Editing a minibinder against a Sinomonas metallopeptidase family protein

The starting design was an 87-residue minibinder that rested its first and third helices against a largely helical patch of a metallopeptidase family protein from Sinomonas. The target sequence may represent a single domain of that protein. All structures and effects described here came from computation, and none from experiment.

Target: MPAILPGSRTRGERFEDWVLDSADRLQEIRGNELEGVEYVVEEIPPGLEQILREGGRPPQGSVTRPTREEPARITVYRRVVETEAPSASEAQDLVHDVVVEYTAALLNVAPETLDPYYRGYR

Starting design: VKEIERRLFELVRRILREFREERGGRRFSEEELDEIKDAAYRRIREEVKALAREDGDPEEIEELMRKVAFMIPLLFAAEFRRRERRR

Structure prediction before any mutation:
């Protein structure tokens, strides 16, 4: 039964690590602007079935504005990103672009001003 | 255009629900989930082809197949992974 090695990561855990690594990189660059921002991963976005029923594209992430009780939050939707990535090897780069895009949306800036290596969806 | 996308959505959802109902509330390994997804994809492909013959446009058929390929992983995750959870 012990087919799982110590230190092995699930695909979900690896995905979460990619999101957090990207967030850490951005916070090193823009620390005081991103103070307290939470980065989380969820499997699918809310309303997925309705979006697909209407022929729309589900979002790769979302921004939740801060309140008095909760910090700003950037959510990345794992299943959407994985479905849109051209390959598993390119999924990590797509995760970074998604984190940059939604962090830029939170800050109301262009993604390129936040990360000069940003190349859009790809 | 939008009517076709709605029909595809309903087709995919119906077939995925049939596969899940056939298997009940069983817990699945990742390998079992992959096998179920592949089988569902093949069944969905067959029904999309039958639907597309109703429309008669080969180029639209290929576009429909691209939409199907996009829908299946997402709807499968919503249907199978959420419902397979046990406390």
């Amino acid at each position: 039964m012990p087919a799982i090695l110590p230190g092995s990561r699930t695909r979900g855990e690896r995905f979460e690590d990619w999101v957090l690594d990207s967030a850490d990189r951005l916070q090193e660059i823009r620390g005081n602007e991103l103070e307290g921002v939470e980065y989380v991963v969820e499997e699918i976005p809310p309303g997925l079935e309705q979006i697909l029923r209407e022929g729309g594209r589900p979002p790769q992430g979302s921004v939740t504005r801060p309140t008095r009780e909760e910090p700003a939050r950037i959510t990345v939707y794992r299943r959407v990103v994985e479905t849109e990535a051209p390959s598993a090897s390119e999924a990590q780069d797509l995760v970074h672009d998604v984190v940059v895009e939604y962090t830029a949306a939170l800050l109301n800036v262009a993604p390129e001003t936040l990360d000069p290596y940003y190349r859009g969806y790809r | 255009v939008k009517e076709i996308e709605r029909r595809l959505f309903e087709l995919v959802r119906r077939i995925l629900r049939e596969f899940r109902e056939e298997r009940g509330g069983r817990r699945f390994s990742e390998e079992e989930l992959d096998e179920i997804k592949d089988a569902a994809y093949r069944r969905i492909r067959e029904e999309v082809k039958a639907l597309a013959r109703e429309d008669g446009d080969p180029e639209e058929i290929e576009e429909l197949m691209r939409k199907v390929a996009f829908m299946i992983p997402l709807l499968f995750a919503a249907e199978f992974r959420r419902r397979e959870r046990r406390r």

On the binder's first helix, Phe9 lay against target Glu49, Leu52 and Arg53. Binder Glu10 formed a salt bridge with that arginine, which also had binder Arg6 and Arg13 nearby. On the third helix, Phe70, Pro73, Leu74, Leu75 and Ala77 together covered target Leu48, Leu52, Pro58, Arg79, Val80 and Thr83. Each round edited the template, meaning the best design up to that point.

Round 1. With Phe9Gln/Leu74Phe in the binder, predicted affinity fell sharply, and no reliable pose emerged. Phe9 had covered target Glu49, Leu52 and Arg53, while Leu74 had sat among target Leu48, Leu52, Arg79 and Val80. One edit traded an aromatic ring for a polar amide and the other added bulk, so either could have been responsible.

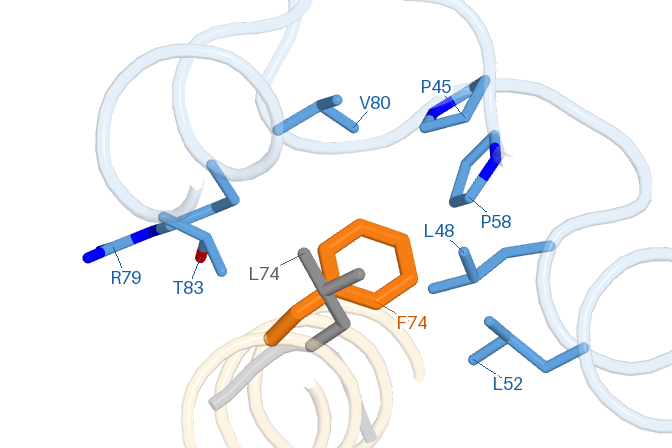
Leu74Phe laid onto the earlier pose near target Leu48, Leu52, Arg79 and Val80, with the old side chain gray, the new one orange and target residues blue. Throughout, dashed lines are the polar contacts of just the one model drawn; a bond that most other predictions lack is treated as absent in the text.

Round 2. Predicted binding under Phe9Gly was severely impaired, and the binder could not be placed with confidence. Glycine removed the ring that had lain on target Leu52 and alongside Glu49 and Arg53. The lost nonpolar cover probably mattered, although glycine also tends to destabilize helices.

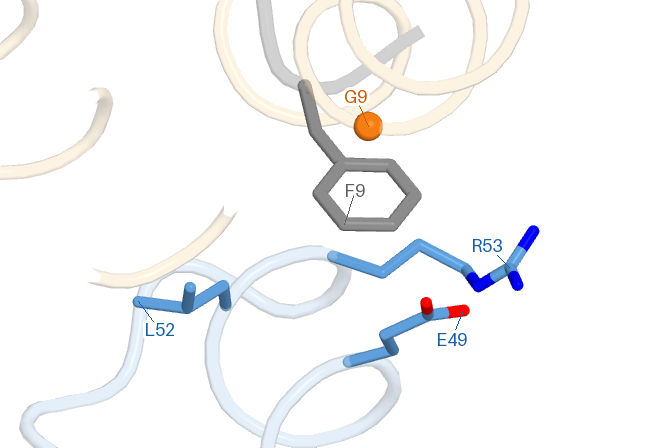
Phe9Gly laid onto the earlier pose, with target Glu49, Leu52 and Arg53.

Round 3. For the Phe70Leu variant, computed affinity dropped far below the template's. The third-helix ring had spanned target Leu52, Pro58 and Thr83, and the variant had no dependable pose. Leucine is also hydrophobic, which suggested that this site needed the reach or flat face of phenylalanine.

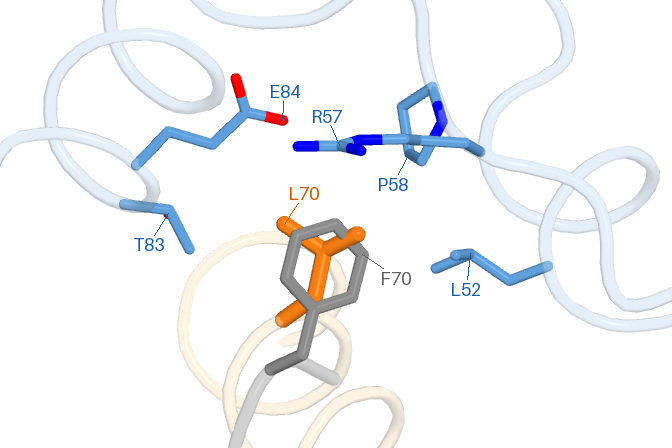
Phe70Leu with target Leu52, Pro58 and Thr83.

Round 4. Carrying Glu5Leu/Phe9Ala, the binder was predicted to bind much more weakly, with its position uncertain. Binder Glu5 had only grazed target Gly55, whereas Phe9 had contacted three residues. Alanine suits helices, so the result fitted a need for the ring itself, though a contribution from Leu5 could not be excluded.

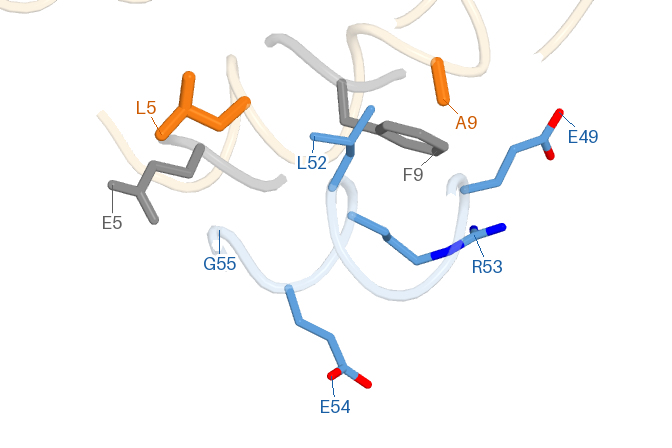
Glu5Leu/Phe9Ala laid onto the earlier pose, with target Glu49, Leu52, Arg53 and Gly55.

Round 5. When the binder carried Glu10Gln/Ala78Asn, its expected affinity fell steeply and no trustworthy pose remained. Glutamine lacked the charge with which Glu10 had paired with target Arg53. Asparagine put a larger, polar group where Ala78 had brushed the hydrophobic target residues Ile44 and Leu48. Both were plausible costs, and the round could not separate them.

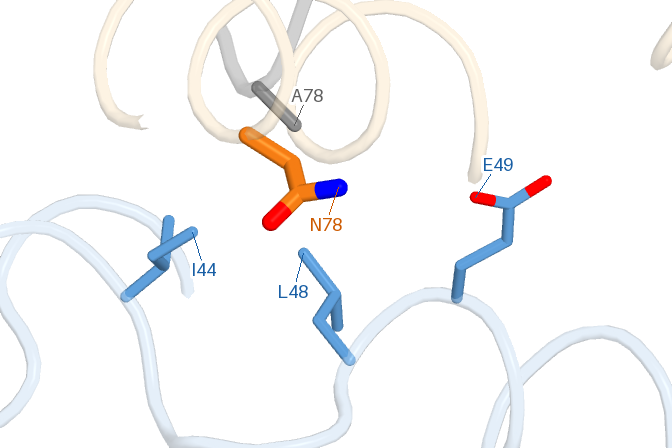
Ala78Asn with target Ile44, Leu48 and Glu49.

Round 6. Modelled binding under Glu5Thr/Met71Lys was badly impaired, again without a settled pose. Binder Glu5 and Met71 had made only glancing contact with target Gly55 and Leu52, respectively, which hardly explained so large a loss. A charge beside Leu52 or the poorer helix propensity of threonine might have contributed.

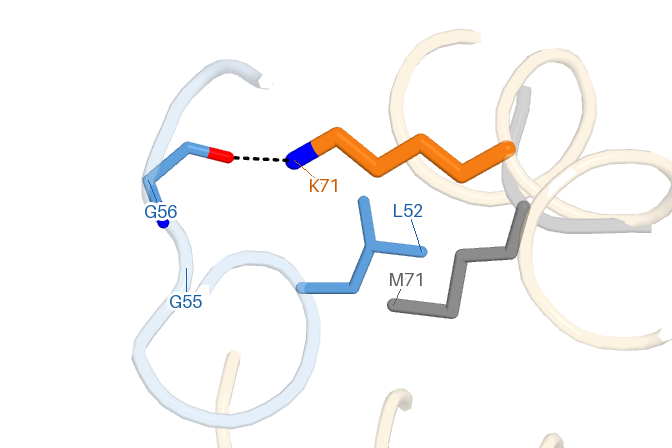
Met71Lys with target Leu52, Gly55 and Gly56.

Round 7. For the Arg81Leu variant, predicted affinity rose relative to the template. Binder Arg81, just past the third helix, had lain against target Arg79, bringing two positive charges together. Leucine kept the contact without the charge, which probably relieved repulsion. The pose shifted, bringing Lys37 on the binder's second helix near Arg79. This variant became the template.

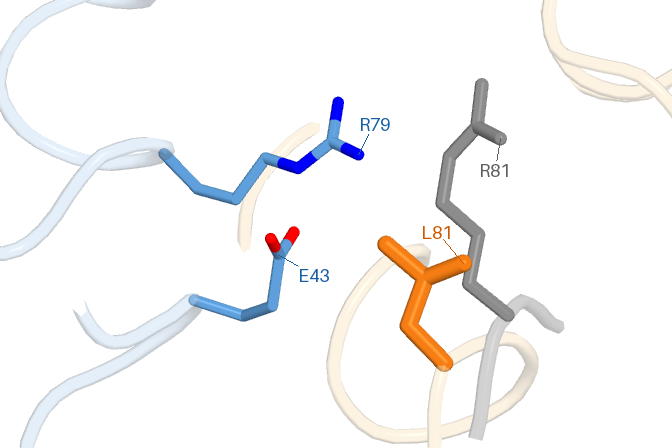
Arg81Leu with target Glu43 and Arg79.

Round 8. Carrying Asp34Asn, the binder was weaker than the template in predicted binding. In the shifted pose, second-helix Asp34 had formed a salt bridge with target Arg11. Asparagine, similar in size but neutral, held no lasting contact. Binder Glu30 also lost its bridge to Arg11, Pro73 left target Thr83, and Lys37 moved away from target Arg79, suggesting that Asp34 helped position the binder.

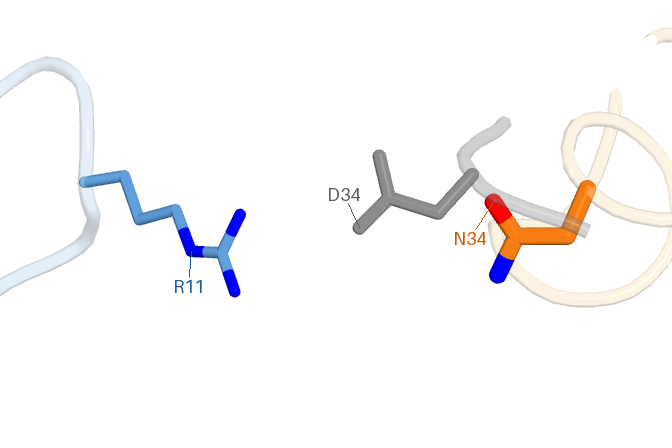
Asp34Asn with target Arg11.

Round 9. With Asp34Gln in the binder, computed affinity fell. The longer amide likewise gave up the salt bridge to target Arg11 and found no stable replacement, this time without other contacts being lost. The two substitutions together pointed to negative charge as the useful property here.

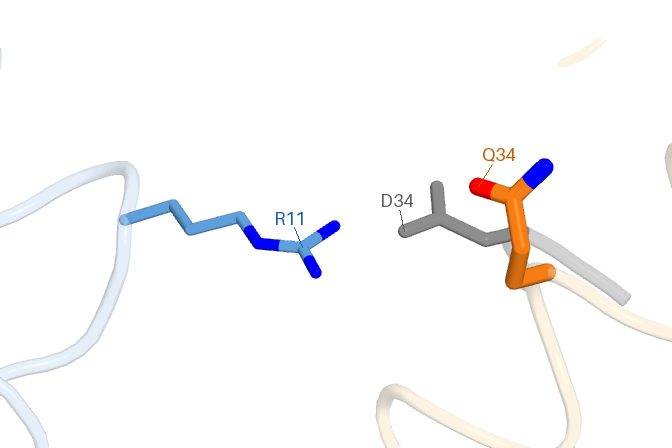
Asp34Gln with target Arg11.

Round 10. Predicted binding under Leu33Glu was greatly improved. Leu33, on the binder's second helix, had made no consistent contact, whereas glutamate formed a salt bridge with target Arg79. The pose shifted again, and binder Glu30 gained contact with target Thr10 and a hydrogen bond to the backbone of Arg11. Giving Arg79 an opposite charge probably drove the gain, helped by the new seating. The edit joined Arg81Leu in the template.

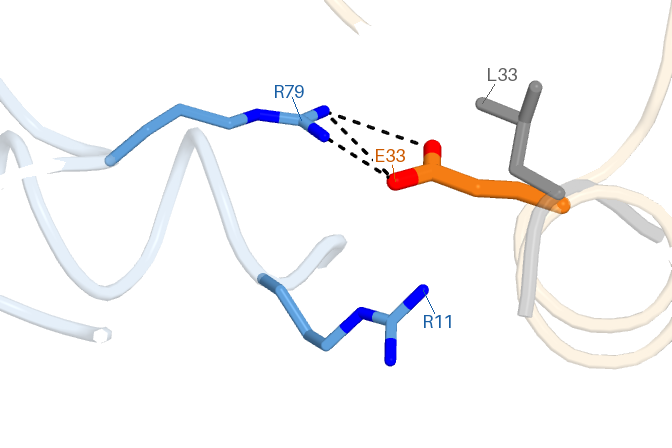
Leu33Glu with target Arg11 and Arg79.

Round 11. For the Val1Ser/Glu5Ala variant, expected affinity rose above the template's. Binder position 1 stayed clear of the target before and after. Glu5 had grazed only target Gly55, while Ala5 lightly touched Leu52, Arg53, Glu54 and Gly55, and binder Arg6 gained a backbone-to-backbone hydrogen bond with Arg53. The small side chain may have let the first helix settle closer, but neither edit was tested alone. Both were carried forward.

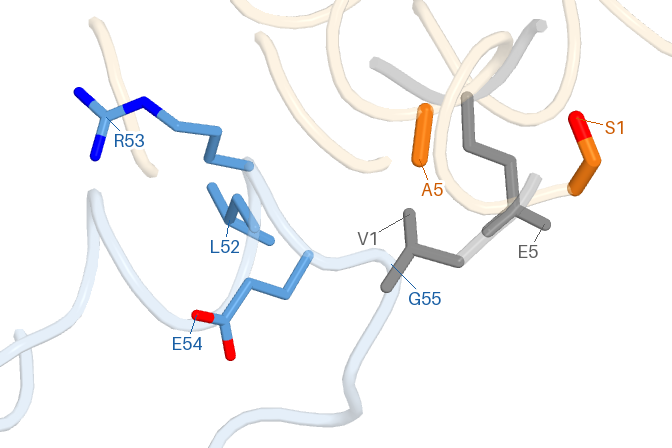
Val1Ser/Glu5Ala with target Leu52, Arg53, Glu54 and Gly55.

Round 12. Carrying Asp55Val, the binder was essentially unchanged in predicted binding. Neither aspartate nor valine at this binder loop position engaged the target, so the lost charge had no evident partner. The template was retained.

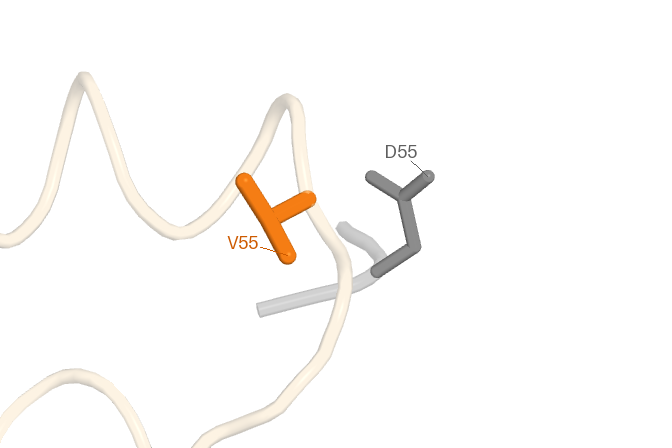
Asp55Val, with the old binder laid onto the new pose and no target residue close enough to draw.

Round 13. When the binder carried Leu74Phe alone, its modelled affinity fell sharply. The ring kept leucine's contacts with target Leu48, Leu52, Arg79 and Val80 and also reached Pro58 and Thr83, while binder Phe70 gained contact with target Arg57. Touching more residues evidently did not mean fitting better, and the ring probably crowded a site suited to leucine. This edit could therefore have contributed to the loss in round 1.

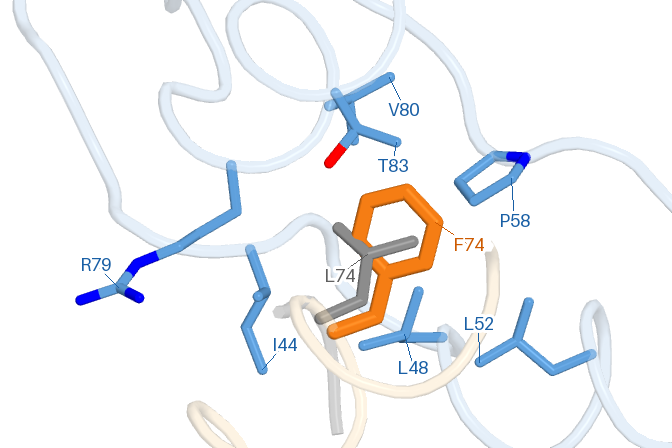
Leu74Phe with target Leu48, Leu52, Pro58, Arg79, Val80 and Thr83.

Round 14. Computed binding under Ile36Met/Phe70Leu was impaired. Binder position 36 had no persistent contact in either form. Phe70 had rested on target Pro58 and Thr83, but leucine reached only Thr83. Binder Glu30 also lost a backbone hydrogen bond to target Arg11, and binder Glu79 came near the like-charged target Glu49. Round 3 made Phe70Leu the likelier cause, although Met36 could not be ruled out.

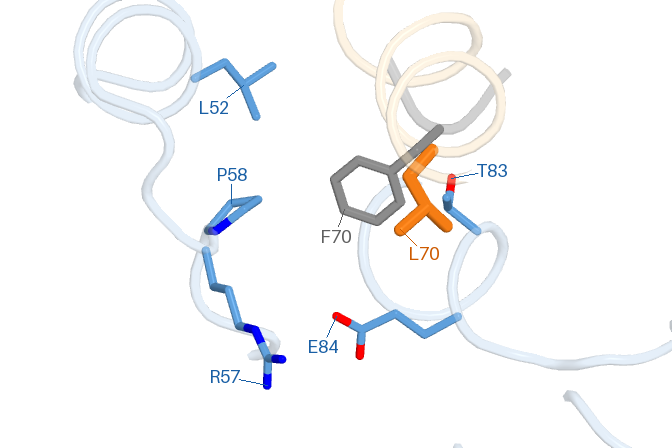
Phe70Leu with target Leu52, Pro58 and Thr83.

Round 15. For the Arg85Ala/Arg86Ala variant, predicted affinity stayed level with the template. These residues in the binder's tail made no regular contact as either arginine or alanine. Unlike Arg81, they apparently lay too far from the target's positive charges to matter. The edits were not kept.

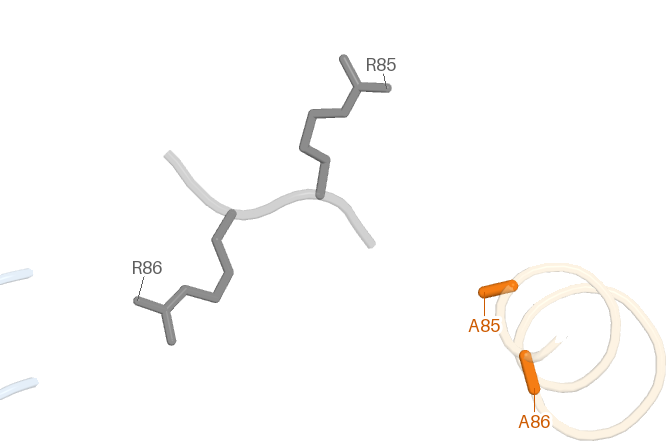
Arg85Ala/Arg86Ala, with the old binder laid onto the new pose and no target residue within drawing range.

Round 16. Carrying Arg83Ala/Arg85Ala, the binder was expected to bind about as well as the template. Both tail positions remained out of steady contact. Binder Phe70 picked up a contact with target Glu84 to no clear benefit, and the template stood.

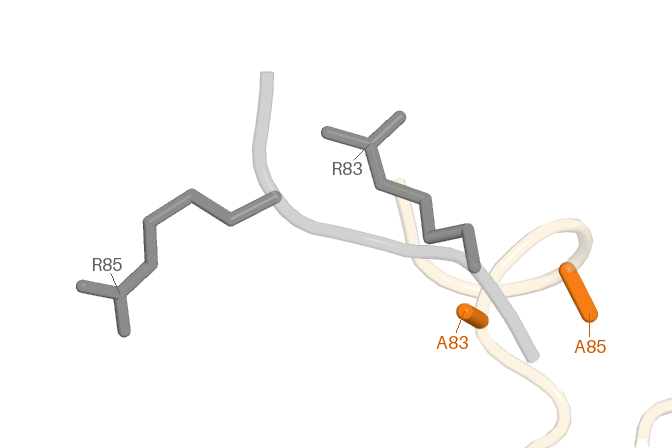
Arg83Ala/Arg85Ala, with the old binder laid onto the new pose and no target residue near enough to show.

Round 17. With Arg45Glu in the binder, predicted affinity held steady. This second-helix charge reversal found no target partner, in contrast to Glu33, suggesting that added negative charge needed precise placement. Binder Pro73 regained contact with target Thr83, but the edit was not adopted.

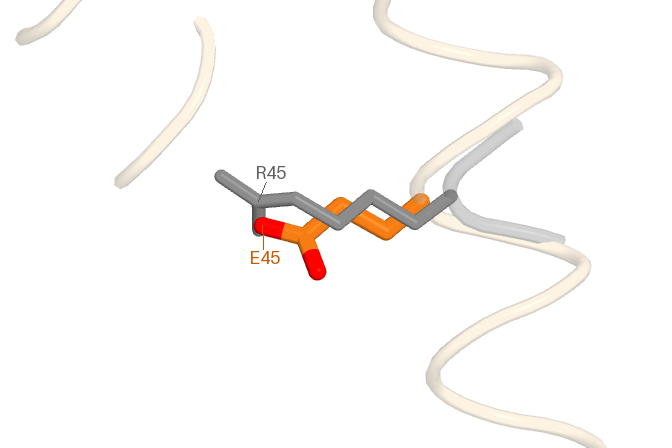
Arg45Glu, with no target residue close enough to draw.

Round 18. Modelled binding under Arg86Ala was preserved. The tail position again stayed off the target. Binder Ala78 gained contact with target Glu49, while binder Arg6 lost both its packing and its backbone hydrogen bond with target Arg53. That bond thus appeared dispensable, or its loss was offset. The template did not change.

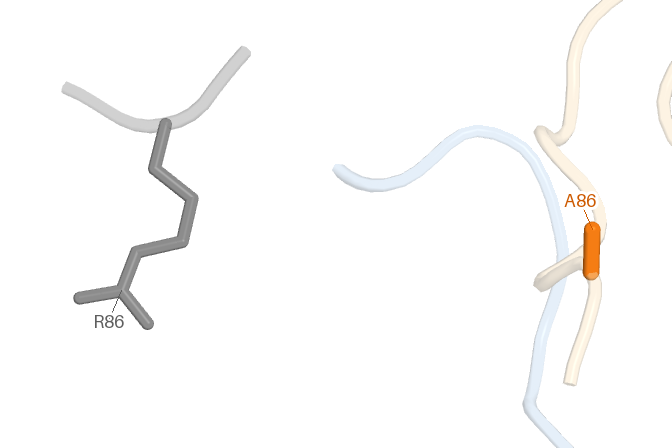
Arg86Ala, with the old binder laid onto the new pose and no target residue within drawing range.

The best design overall came from round 11 and carried Val1Ser/Glu5Ala/Leu33Glu/Arg81Leu. It was predicted to bind far better than the starting design, through a confidently modelled interface involving all three helices.

Final design: SKEIARRLFELVRRILREFREERGGRRFSEEEEDEIKDAAYRRIREEVKALAREDGDPEEIEELMRKVAFMIPLLFAAEFLRRERRR

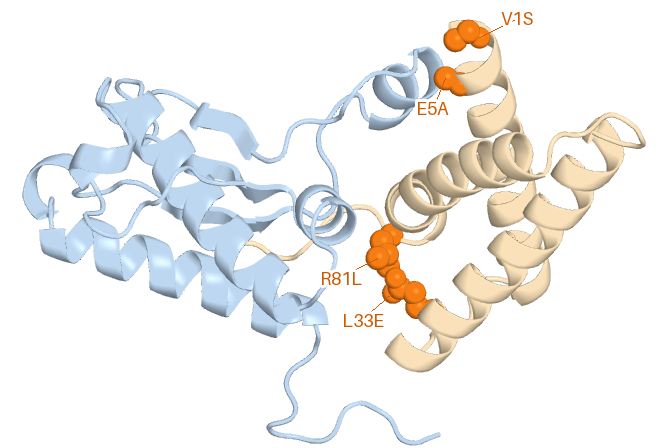
The final complex, with the target pale blue, the binder pale orange and the side chains that differed from the start as orange spheres.

The predictions favored a closely fitted hydrophobic center: binder Phe9 over target Leu52 and its neighbors, Phe70 on target Pro58 and Thr83, and Leu74 among target Leu48, Leu52, Arg79 and Val80, flanked by binder Leu75 and Ala77. Around it, they favored acidic side chains facing the target's arginines, with Glu33 at Arg79 and Asp34 at Arg11. Binder Glu30 at Arg11 and Glu10 at Arg53 followed the same pattern but were never edited alone. A neutral leucine was preferred to arginine at position 81, although it held no steady contact in the final model. Alanine at position 5 had support only as part of a pair.

The changes to avoid, on these predictions, were shrinking either phenylalanine, enlarging Leu74 to a ring and neutralizing Asp34. More tentatively, the same applied to polar residues at positions 71 and 78, beside the target's hydrophobic patch. Edits at binder positions 45, 55, 83, 85 and 86 made little difference to predicted binding, which depended on side-chain size at the center and complementary charge at the rim.